# Varying a minibinder against Staphylococcus aureus dihydrofolate reductase

The starting design is a 74-residue helical minibinder that rests its first and fourth helices against strands and loops of Staphylococcus aureus dihydrofolate reductase. All structures and binding effects here are computed, not measured.

Target sequence: TLSILVAHDLQRVIGFENQLPWHLPNDLKHVKKLSTGHTLVMGRKTFESIGKPLPNRRNVVLTSDTSFNVEGVDVIHSIEDIYQLPGHVFIFGGQTLFEEMIDKVDDMYITVIEGKFRGDTFFPPYTFEDWEVASSVEGKLDEKNTIPHTFLHLIRKK

Starting binder: SEIEENIKEFGKLQRAGGTAEELYRLARRWIKKMKNPKHKKALKKELKKIEKYSEDDDEAFIRVMLVLNKLKKQ

In silico complex, binder last:
Amino acid sequence: TLSILVAHDLQRVIGFENQLPWHLPNDLKHVKKLSTGHTLVMGRKTFESIGKPLPNRRNVVLTSDTSFNVEGVDVIHSIEDIYQLPGHVFIFGGQTLFEEMIDKVDDMYITVIEGKFRGDTFFPPYTFEDWEVASSVEGKLDEKNTIPHTFLHLIRKK
Amino acid sequence: SEIEENIKEFGKLQRAGGTAEELYRLARRWIKKMKNPKHKKALKKELKKIEKYSEDDDEAFIRVMLVLNKLKKQ
Repeated sequence: TLSILVAHDLQRVIGFENQLPWHLPNDLKHVKKLSTGHTLVMGRKTFESIGKPLPNRRNVVLTSDTSFNVEGVDVIHSIEDIYQLPGHVFIFGGQTLFEEMIDKVDDMYITVIEGKFRGDTFFPPYTFEDWEVASSVEGKLDEKNTIPHTFLHLIRKK
Repeated sequence: SEIEENIKEFGKLQRAGGTAEELYRLARRWIKKMKNPKHKKALKKELKKIEKYSEDDDEAFIRVMLVLNKLKKQ
């Protein structure tokens, strides 16, 4: 199964200056729950933003840099290599990888961050005519999670 | 269900590149025809909030979609 895994705001912002513009531990837990035991594929800038491989899952970085070699990280050099990865594969970003993959994935796990943030990177536009909402779950707010958010699971319509 | 039909109309408008204003007009038509009084009251309340605070087409579509999905589950 090939999925997108992303958090974007009300204008589809996904990042600003190579960082998330928001602080939302609930989304980090959501990412962990979905991807643990599976595979993340990300671009080099996204990996550098995270700083180290996420534990208990396969971390794959797509880059043209043949000298890129980081302990705990597998490297691929072309989009076509993604289709050879076994198991459940989550496309984890950034903007360019989302743009290349949104027409290829089976489904999308989107966290809608219900705010408007300054951003320089965006998730590509998509229409609910193409995507069925399999689930929509409001995130719970508390002292550490103060931004309204909704977890969507979208499945491509036939 | 009437919510599922609204979602279909929503998707068609979004694909056609509809504006926030066109979406609000469509949603007002949904409200007028809606048989479920709790859904009608909720959609009317939420639409007023969205219209007051949203000028951006993307925001309007995302917010209305979230409301429709919430009503679908009820």

On helix 1, Phe10 meets target Phe128, Gln14 hydrogen-bonds to the surrounding loop, and Arg15 pairs with target Glu129 and Asp130. Helix 4 sets Ile62, Met65 and Leu66 against the target, flanked by salt bridges to target Arg12, Lys116 and Glu138.

Each trial mutates the parent sequence, meaning the best binder so far.

## Trial 1: Lys12 to Arg, Met65 to Glu

Lys12 grazes target Glu129, while Met65 rests on target Phe128. Predicted affinity falls, and the parent stays. The variant cannot be placed reliably, but a charge beside an aromatic ring is a plausible liability.

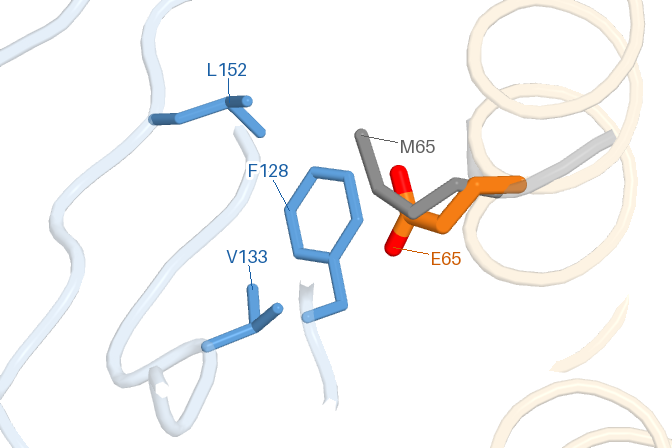
Met65 to Glu near target Phe128, Val133 and Leu152, with the old side chain gray, the new one orange and target residues blue. In every panel, a dashed line is a polar contact in that particular model; some don't hold up in repeat predictions, and the text doesn't count them.

## Trial 2: Lys12 to Arg, Leu66 to Asn

The same Lys12 mutation now accompanies a change at Leu66, which lies against target Glu114 and Thr150. The predicted loss is large, again with no dependable binding pose. Losing a hydrophobic contact may be responsible, though neither trial separates out the binder's Arg12.

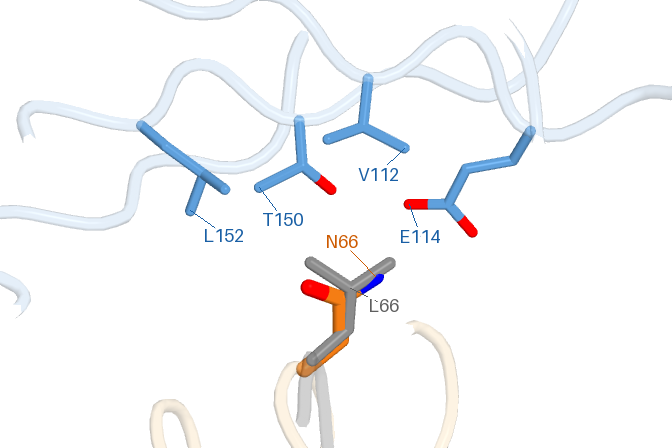
Leu66 to Asn among target Val112, Glu114, Thr150 and Leu152.

## Trial 3: Arg63 to Leu, Asn69 to Ile

Arg63 touches target Leu10, and Asn69 touches target Val133. The modelled interaction gets much stronger, and both mutations carry forward. Leu63 keeps the same partner, while Ile69 reaches target Phe128, Val133 and Leu152. That nonpolar patch probably suits isoleucine better than an amide, although the gain belongs to the pair.

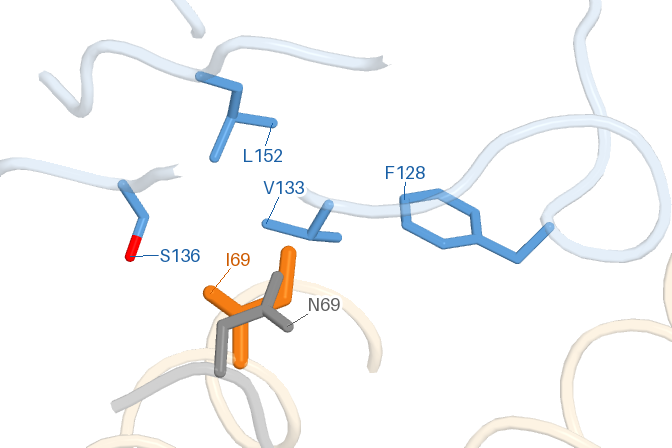
Asn69 to Ile beside target Phe128, Val133 and Leu152.

## Trial 4: Ile7 to Trp, Glu59 to Gln

Ile7 contacts target Phe128; Glu59 meets target Leu10 and forms a salt bridge with target Lys116. This variant ranks far lower. Trp7 extends to target Val133, and Gln59 replaces the bridge with a hydrogen bond. The lost charge pairing, or indole bulk displacing helix 1, could explain the drop.

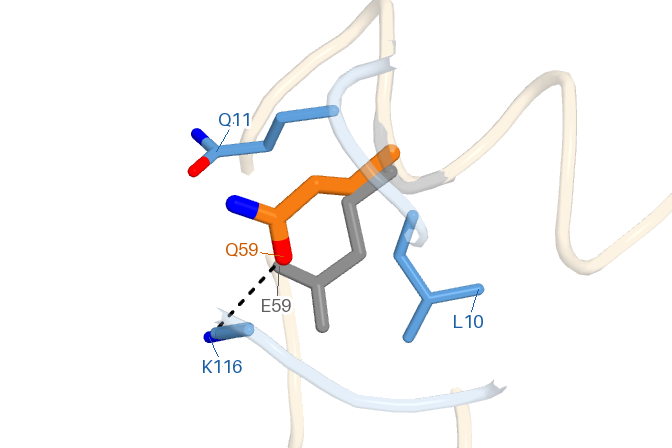
Glu59 to Gln near target Leu10, Gln11 and Lys116.

## Trial 5: Gly11 to Met, Lys12 to Trp

The Gly11 backbone hydrogen-bonds to target Thr127, and Lys12 leans on target Glu129. Predicted affinity falls sharply. Met11 contacts target Phe128 and Glu129, but Trp12 makes little contact, and binder Gln14 loses hydrogen bonds to target Tyr126 and Thr127. Added bulk may keep the helix from seating closely.

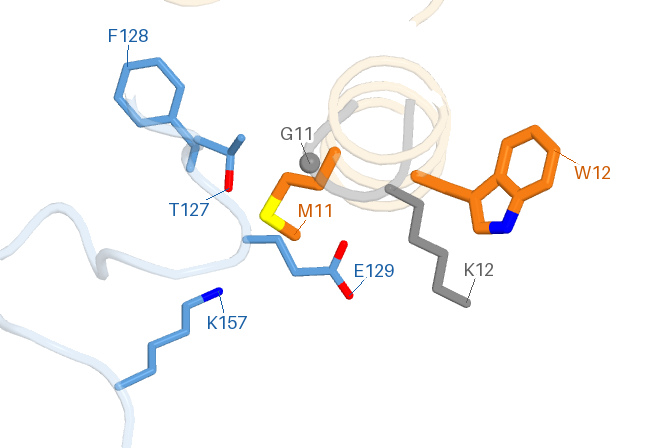
Gly11 to Met and Lys12 to Trp by target Thr127, Phe128 and Glu129.

## Trial 6: Asp56 to Thr, Ile62 to Leu

Asp56 hydrogen-bonds to target Gln11, and Ile62 sits against target Leu10. The ranking hardly moves, so the parent stays. Thr56 gives up the hydrogen bond, while Leu62 adds target Val112 and Phe128 as partners. The effects may be small, or may cancel.

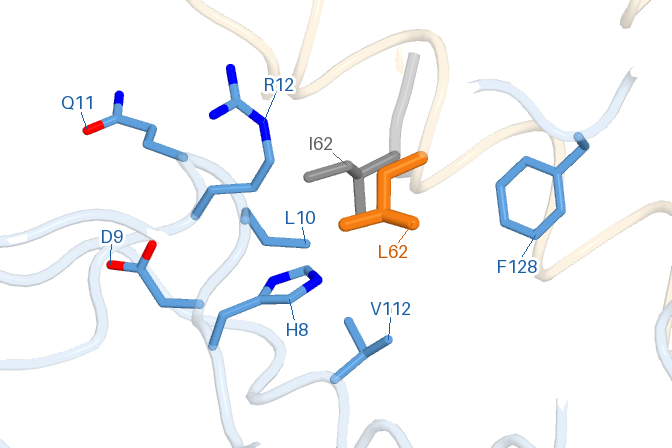
Ile62 to Leu near target Leu10, Val112 and Phe128.

## Trial 7: Arg15 to Lys, Asp56 to Thr

Arg15 bridges to target Glu129 and Asp130, and Asp56 bonds to target Gln11. Predicted affinity holds level, and neither mutation is kept. Lys15 retains the Asp130 bridge, while Thr56 has no lasting contact. The bond to target Gln11 appears dispensable.

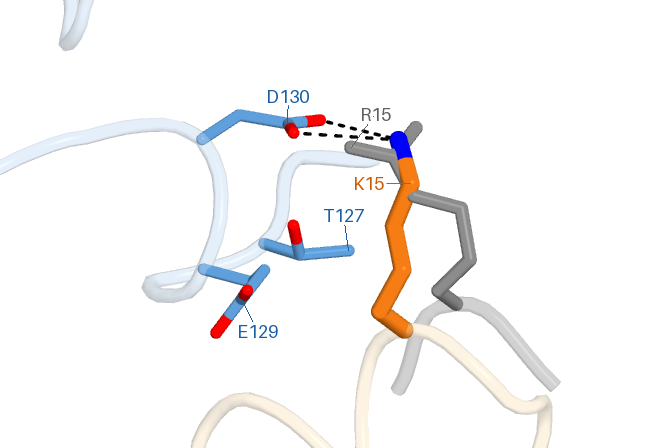
Arg15 to Lys beside target Thr127, Glu129 and Asp130.

## Trial 8: Arg15 to Lys, Ile69 to Leu

Arg15 faces the same acidic pair, and Ile69 covers target Phe128, Val133 and Leu152. A slight predicted gain makes this the new parent. Lys15 pairs with target Asp130, and Leu69 settles against target Val133 and Ser136. The previous tie hints that leucine helps, though the contacts do not show why.

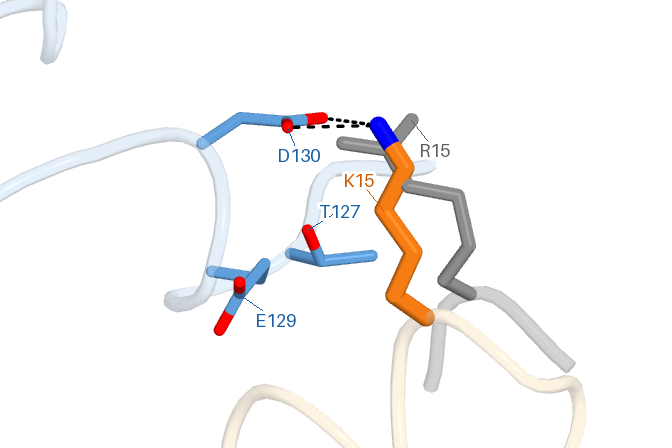
Arg15 to Lys facing target Glu129 and Asp130.

## Trial 9: Leu63 to Arg, Lys70 to Arg

Leu63 touches target Leu10, and Lys70 pairs with target Glu138. The predicted effect is neutral, leaving the parent in place. Arg70 bridges to target Glu114 and Glu138, while Arg63 keeps its contact but approaches the positive target Lys116. This tolerance for Arg63 suggests that position 69 mattered more in trial 3.

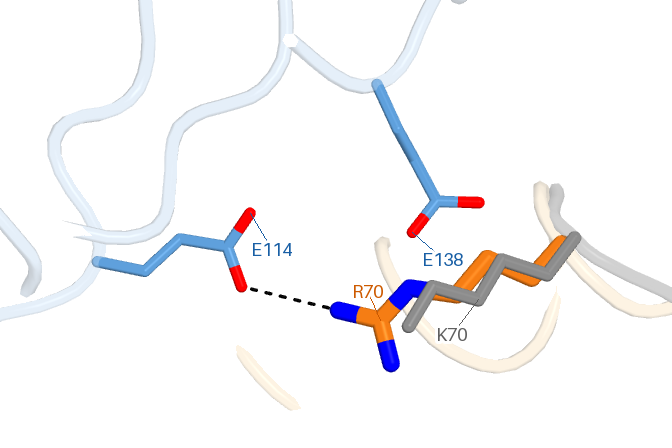
Lys70 to Arg near target Glu114 and Glu138.

## Trial 10: Gly11 to Glu, Leu43 to Val

Gly11 only brushes target Phe128 and Glu129, and Leu43, on helix 3, has no consistent target partner. The modelled interaction gets weaker. Glu11 gains a salt bridge to target Lys157 but sits near the negative target Glu129. Repulsion or crowding may outweigh the bridge, and Val43, still off the interface, could affect the fold.

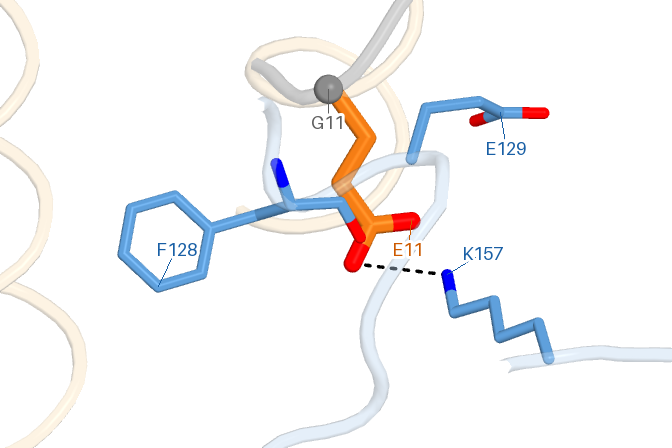
Gly11 to Glu among target Phe128, Glu129 and Lys157.

## Trial 11: Gly11 to Asn, Gln14 to Thr

Gly11 skims the target loop, where Gln14 contacts Thr127 and hydrogen-bonds to the Phe128 backbone. A large predicted loss follows. Asn11 makes its own bonds to the loop's backbone, but Thr14 loses contact and binder Lys15 loses its salt bridge. Threonine is probably too short to replace glutamine, and position 11 may again be crowded.

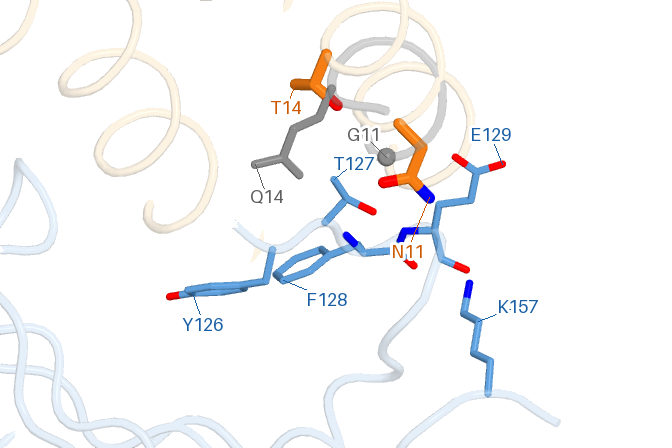
Gly11 to Asn and Gln14 to Thr along target Tyr126 through Glu129.

## Trial 12: Tyr53 to Glu, Lys70 to Arg

Tyr53, on helix 3, lies against target Leu10 and Lys116, while Lys70 bridges to target Glu138. Predicted affinity rises slightly, and both mutations join the parent. Glu53 keeps only a backbone hydrogen bond to target Lys116, Arg70 touches target Glu138, and binder Ile62 gains target Val112 and Phe128. A negative charge near the lysine may help, though no salt bridge appears.

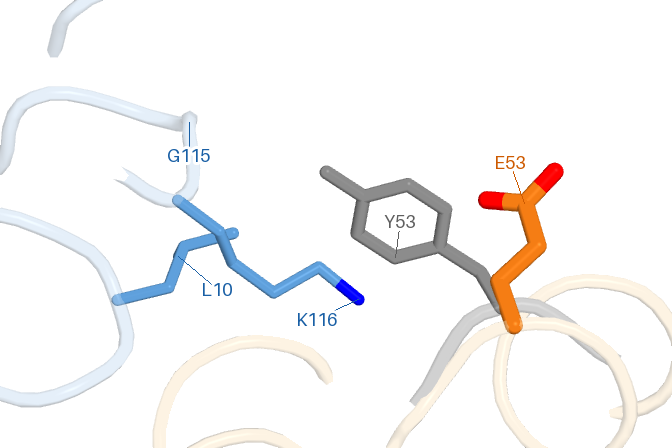
Tyr53 to Glu by target Leu10, Gly115 and Lys116.

## Trial 13: Ile62 to Leu, Arg70 to Lys

Ile62 contacts target Leu10, Val112 and Phe128, and Arg70 contacts target Glu138. The variant ranks about level and is not kept. Both replacements retain those partners, consistent with swaps that preserve the chemistry.

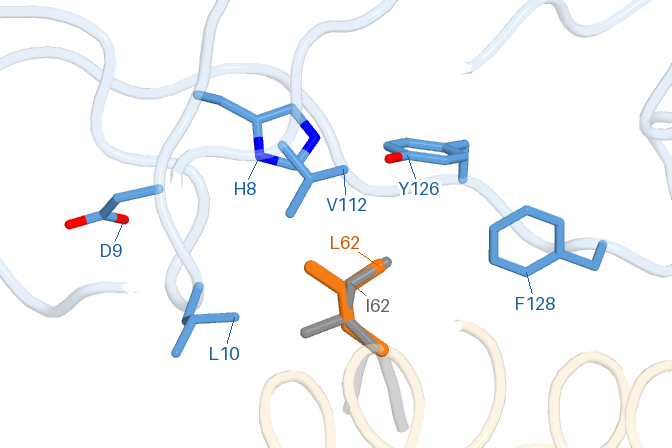
Ile62 to Leu amid target Leu10, Val112, Tyr126 and Phe128.

## Trial 14: Phe10 to Leu, Leu63 to Arg

Binder Phe10 rests on target Phe128, and Leu63 on target Leu10. The predicted effect is slightly positive, so both mutations are retained. Each new side chain keeps its partner, although Arg63 nears the like charge of target Lys116. Binder Gln14 regains its bond to the target Tyr126 backbone, so helix 1 may sit a little better.

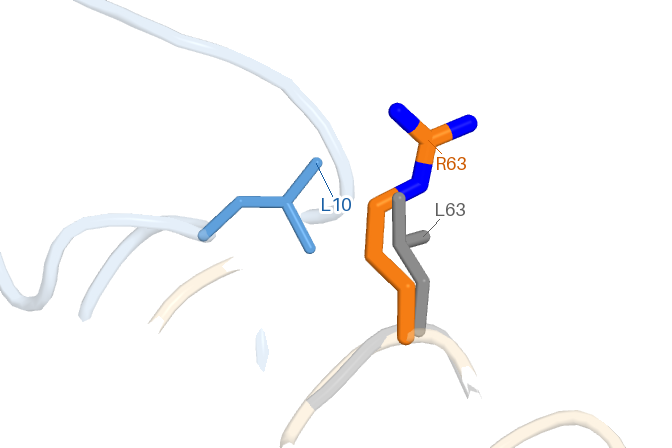
Leu63 to Arg against target Leu10.

## Trial 15: Glu55 to His, Arg70 to Asp

The loop residue Glu55 engages target Gln11 and Lys116, and Arg70 engages target Glu114 and Glu138. Predicted affinity is essentially unchanged, and the parent stands. His55 makes only faint contact, and Asp70 puts negative charge near target Glu138. The contacts do not explain why this costs so little.

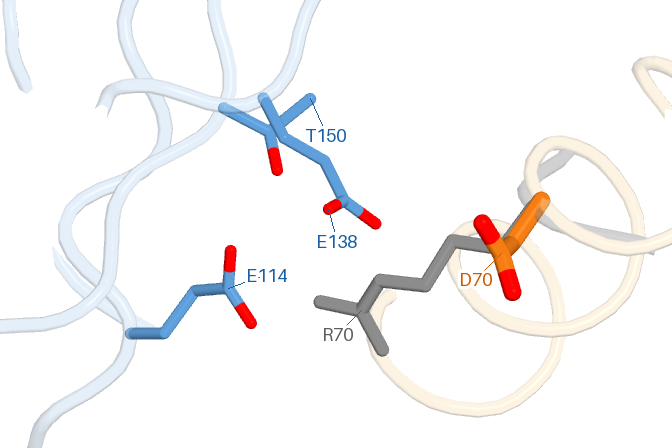
Arg70 to Asp near target Glu114, Glu138 and Thr150.

## Trial 16: Gly11 to Glu, Glu59 to Ala

Gly11 lightly touches target Phe128 and Glu129, while Glu59 meets target Leu10 and pairs with target Lys116. The design ranks lower. Glu11 again bridges to target Lys157 while facing target Glu129, and Ala59 keeps only the leucine contact. Either an ill-suited residue at 11 or the missing charge at 59 could contribute.

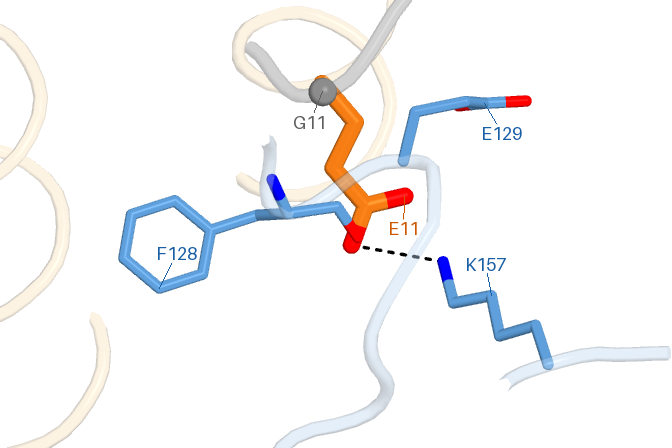
Gly11 to Glu beside target Phe128, Glu129 and Lys157.

## Trial 17: Leu69 to Tyr, Lys73 to Tyr

Leu69 contacts target Val133 and Ser136, and Lys73 hydrogen-bonds to that serine's backbone. The result is a predicted loss. The tyrosines keep the same neighbours, but the hydrogen bond disappears and binder Ile62 leaves target Leu10. Two large rings may shift helix 4.

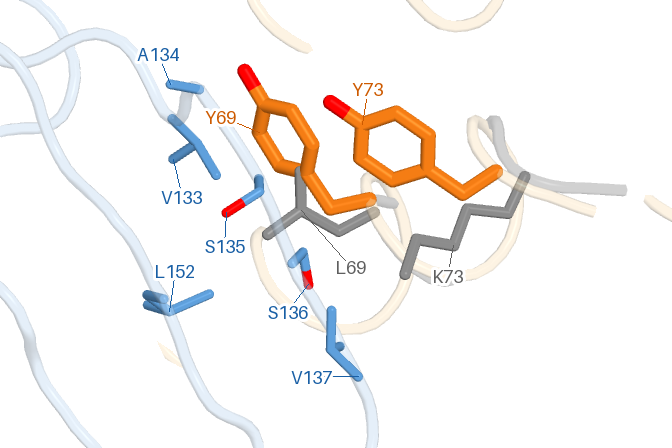
Leu69 to Tyr and Lys73 to Tyr along target Val133 through Val137.

## The final design

The best design comes from trial 14 and ranks far above the start. It carries Phe10 to Leu, Arg15 to Lys, Tyr53 to Glu, Asn69 to Leu and Lys70 to Arg, with position 63 back at arginine.

Final binder: SEIEENIKELGKLQKAGGTAEELYRLARRWIKKMKNPKHKKALKKELKKIEKESEDDDEAFIRVMLVLLRLKKQ

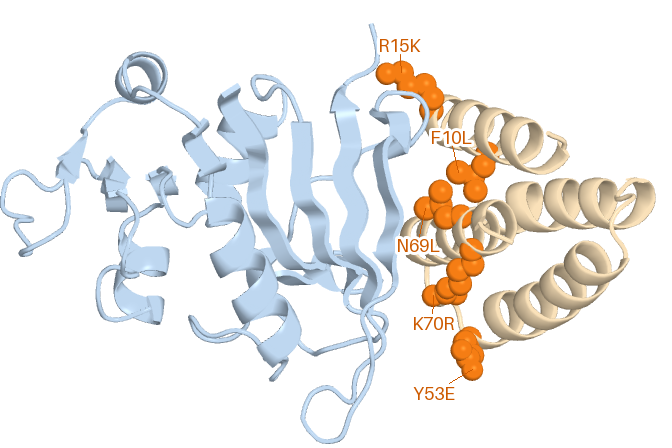
The final complex, with the target pale blue, the binder pale orange and side chains that differ from the start as orange spheres.

## What this target wants from a binder

The predictions favor a hydrophobic face on helix 4: isoleucine or leucine at 62 and 69, with Met65 and Leu66, covering target Leu10, Val112, Phe128 and Val133. On helix 1 they favor a nonpolar residue at 10, glycine at 11, Gln14 to reach the target loop's backbone, and a positive residue at 15 for target Asp130. The best designs also keep Glu59 paired with target Lys116, and Lys73 bonded to target Ser136. Binder positions 55, 56, 63 and 70 appear more forgiving.

Because mutations come in pairs, individual effects remain inferences. Still, the predictions argue against any of the side chains tried at 11, a shorter residue at 14, polar replacements at 65 or 66, removing the charge at 59, and bulky aromatics at 7, 69 or 73.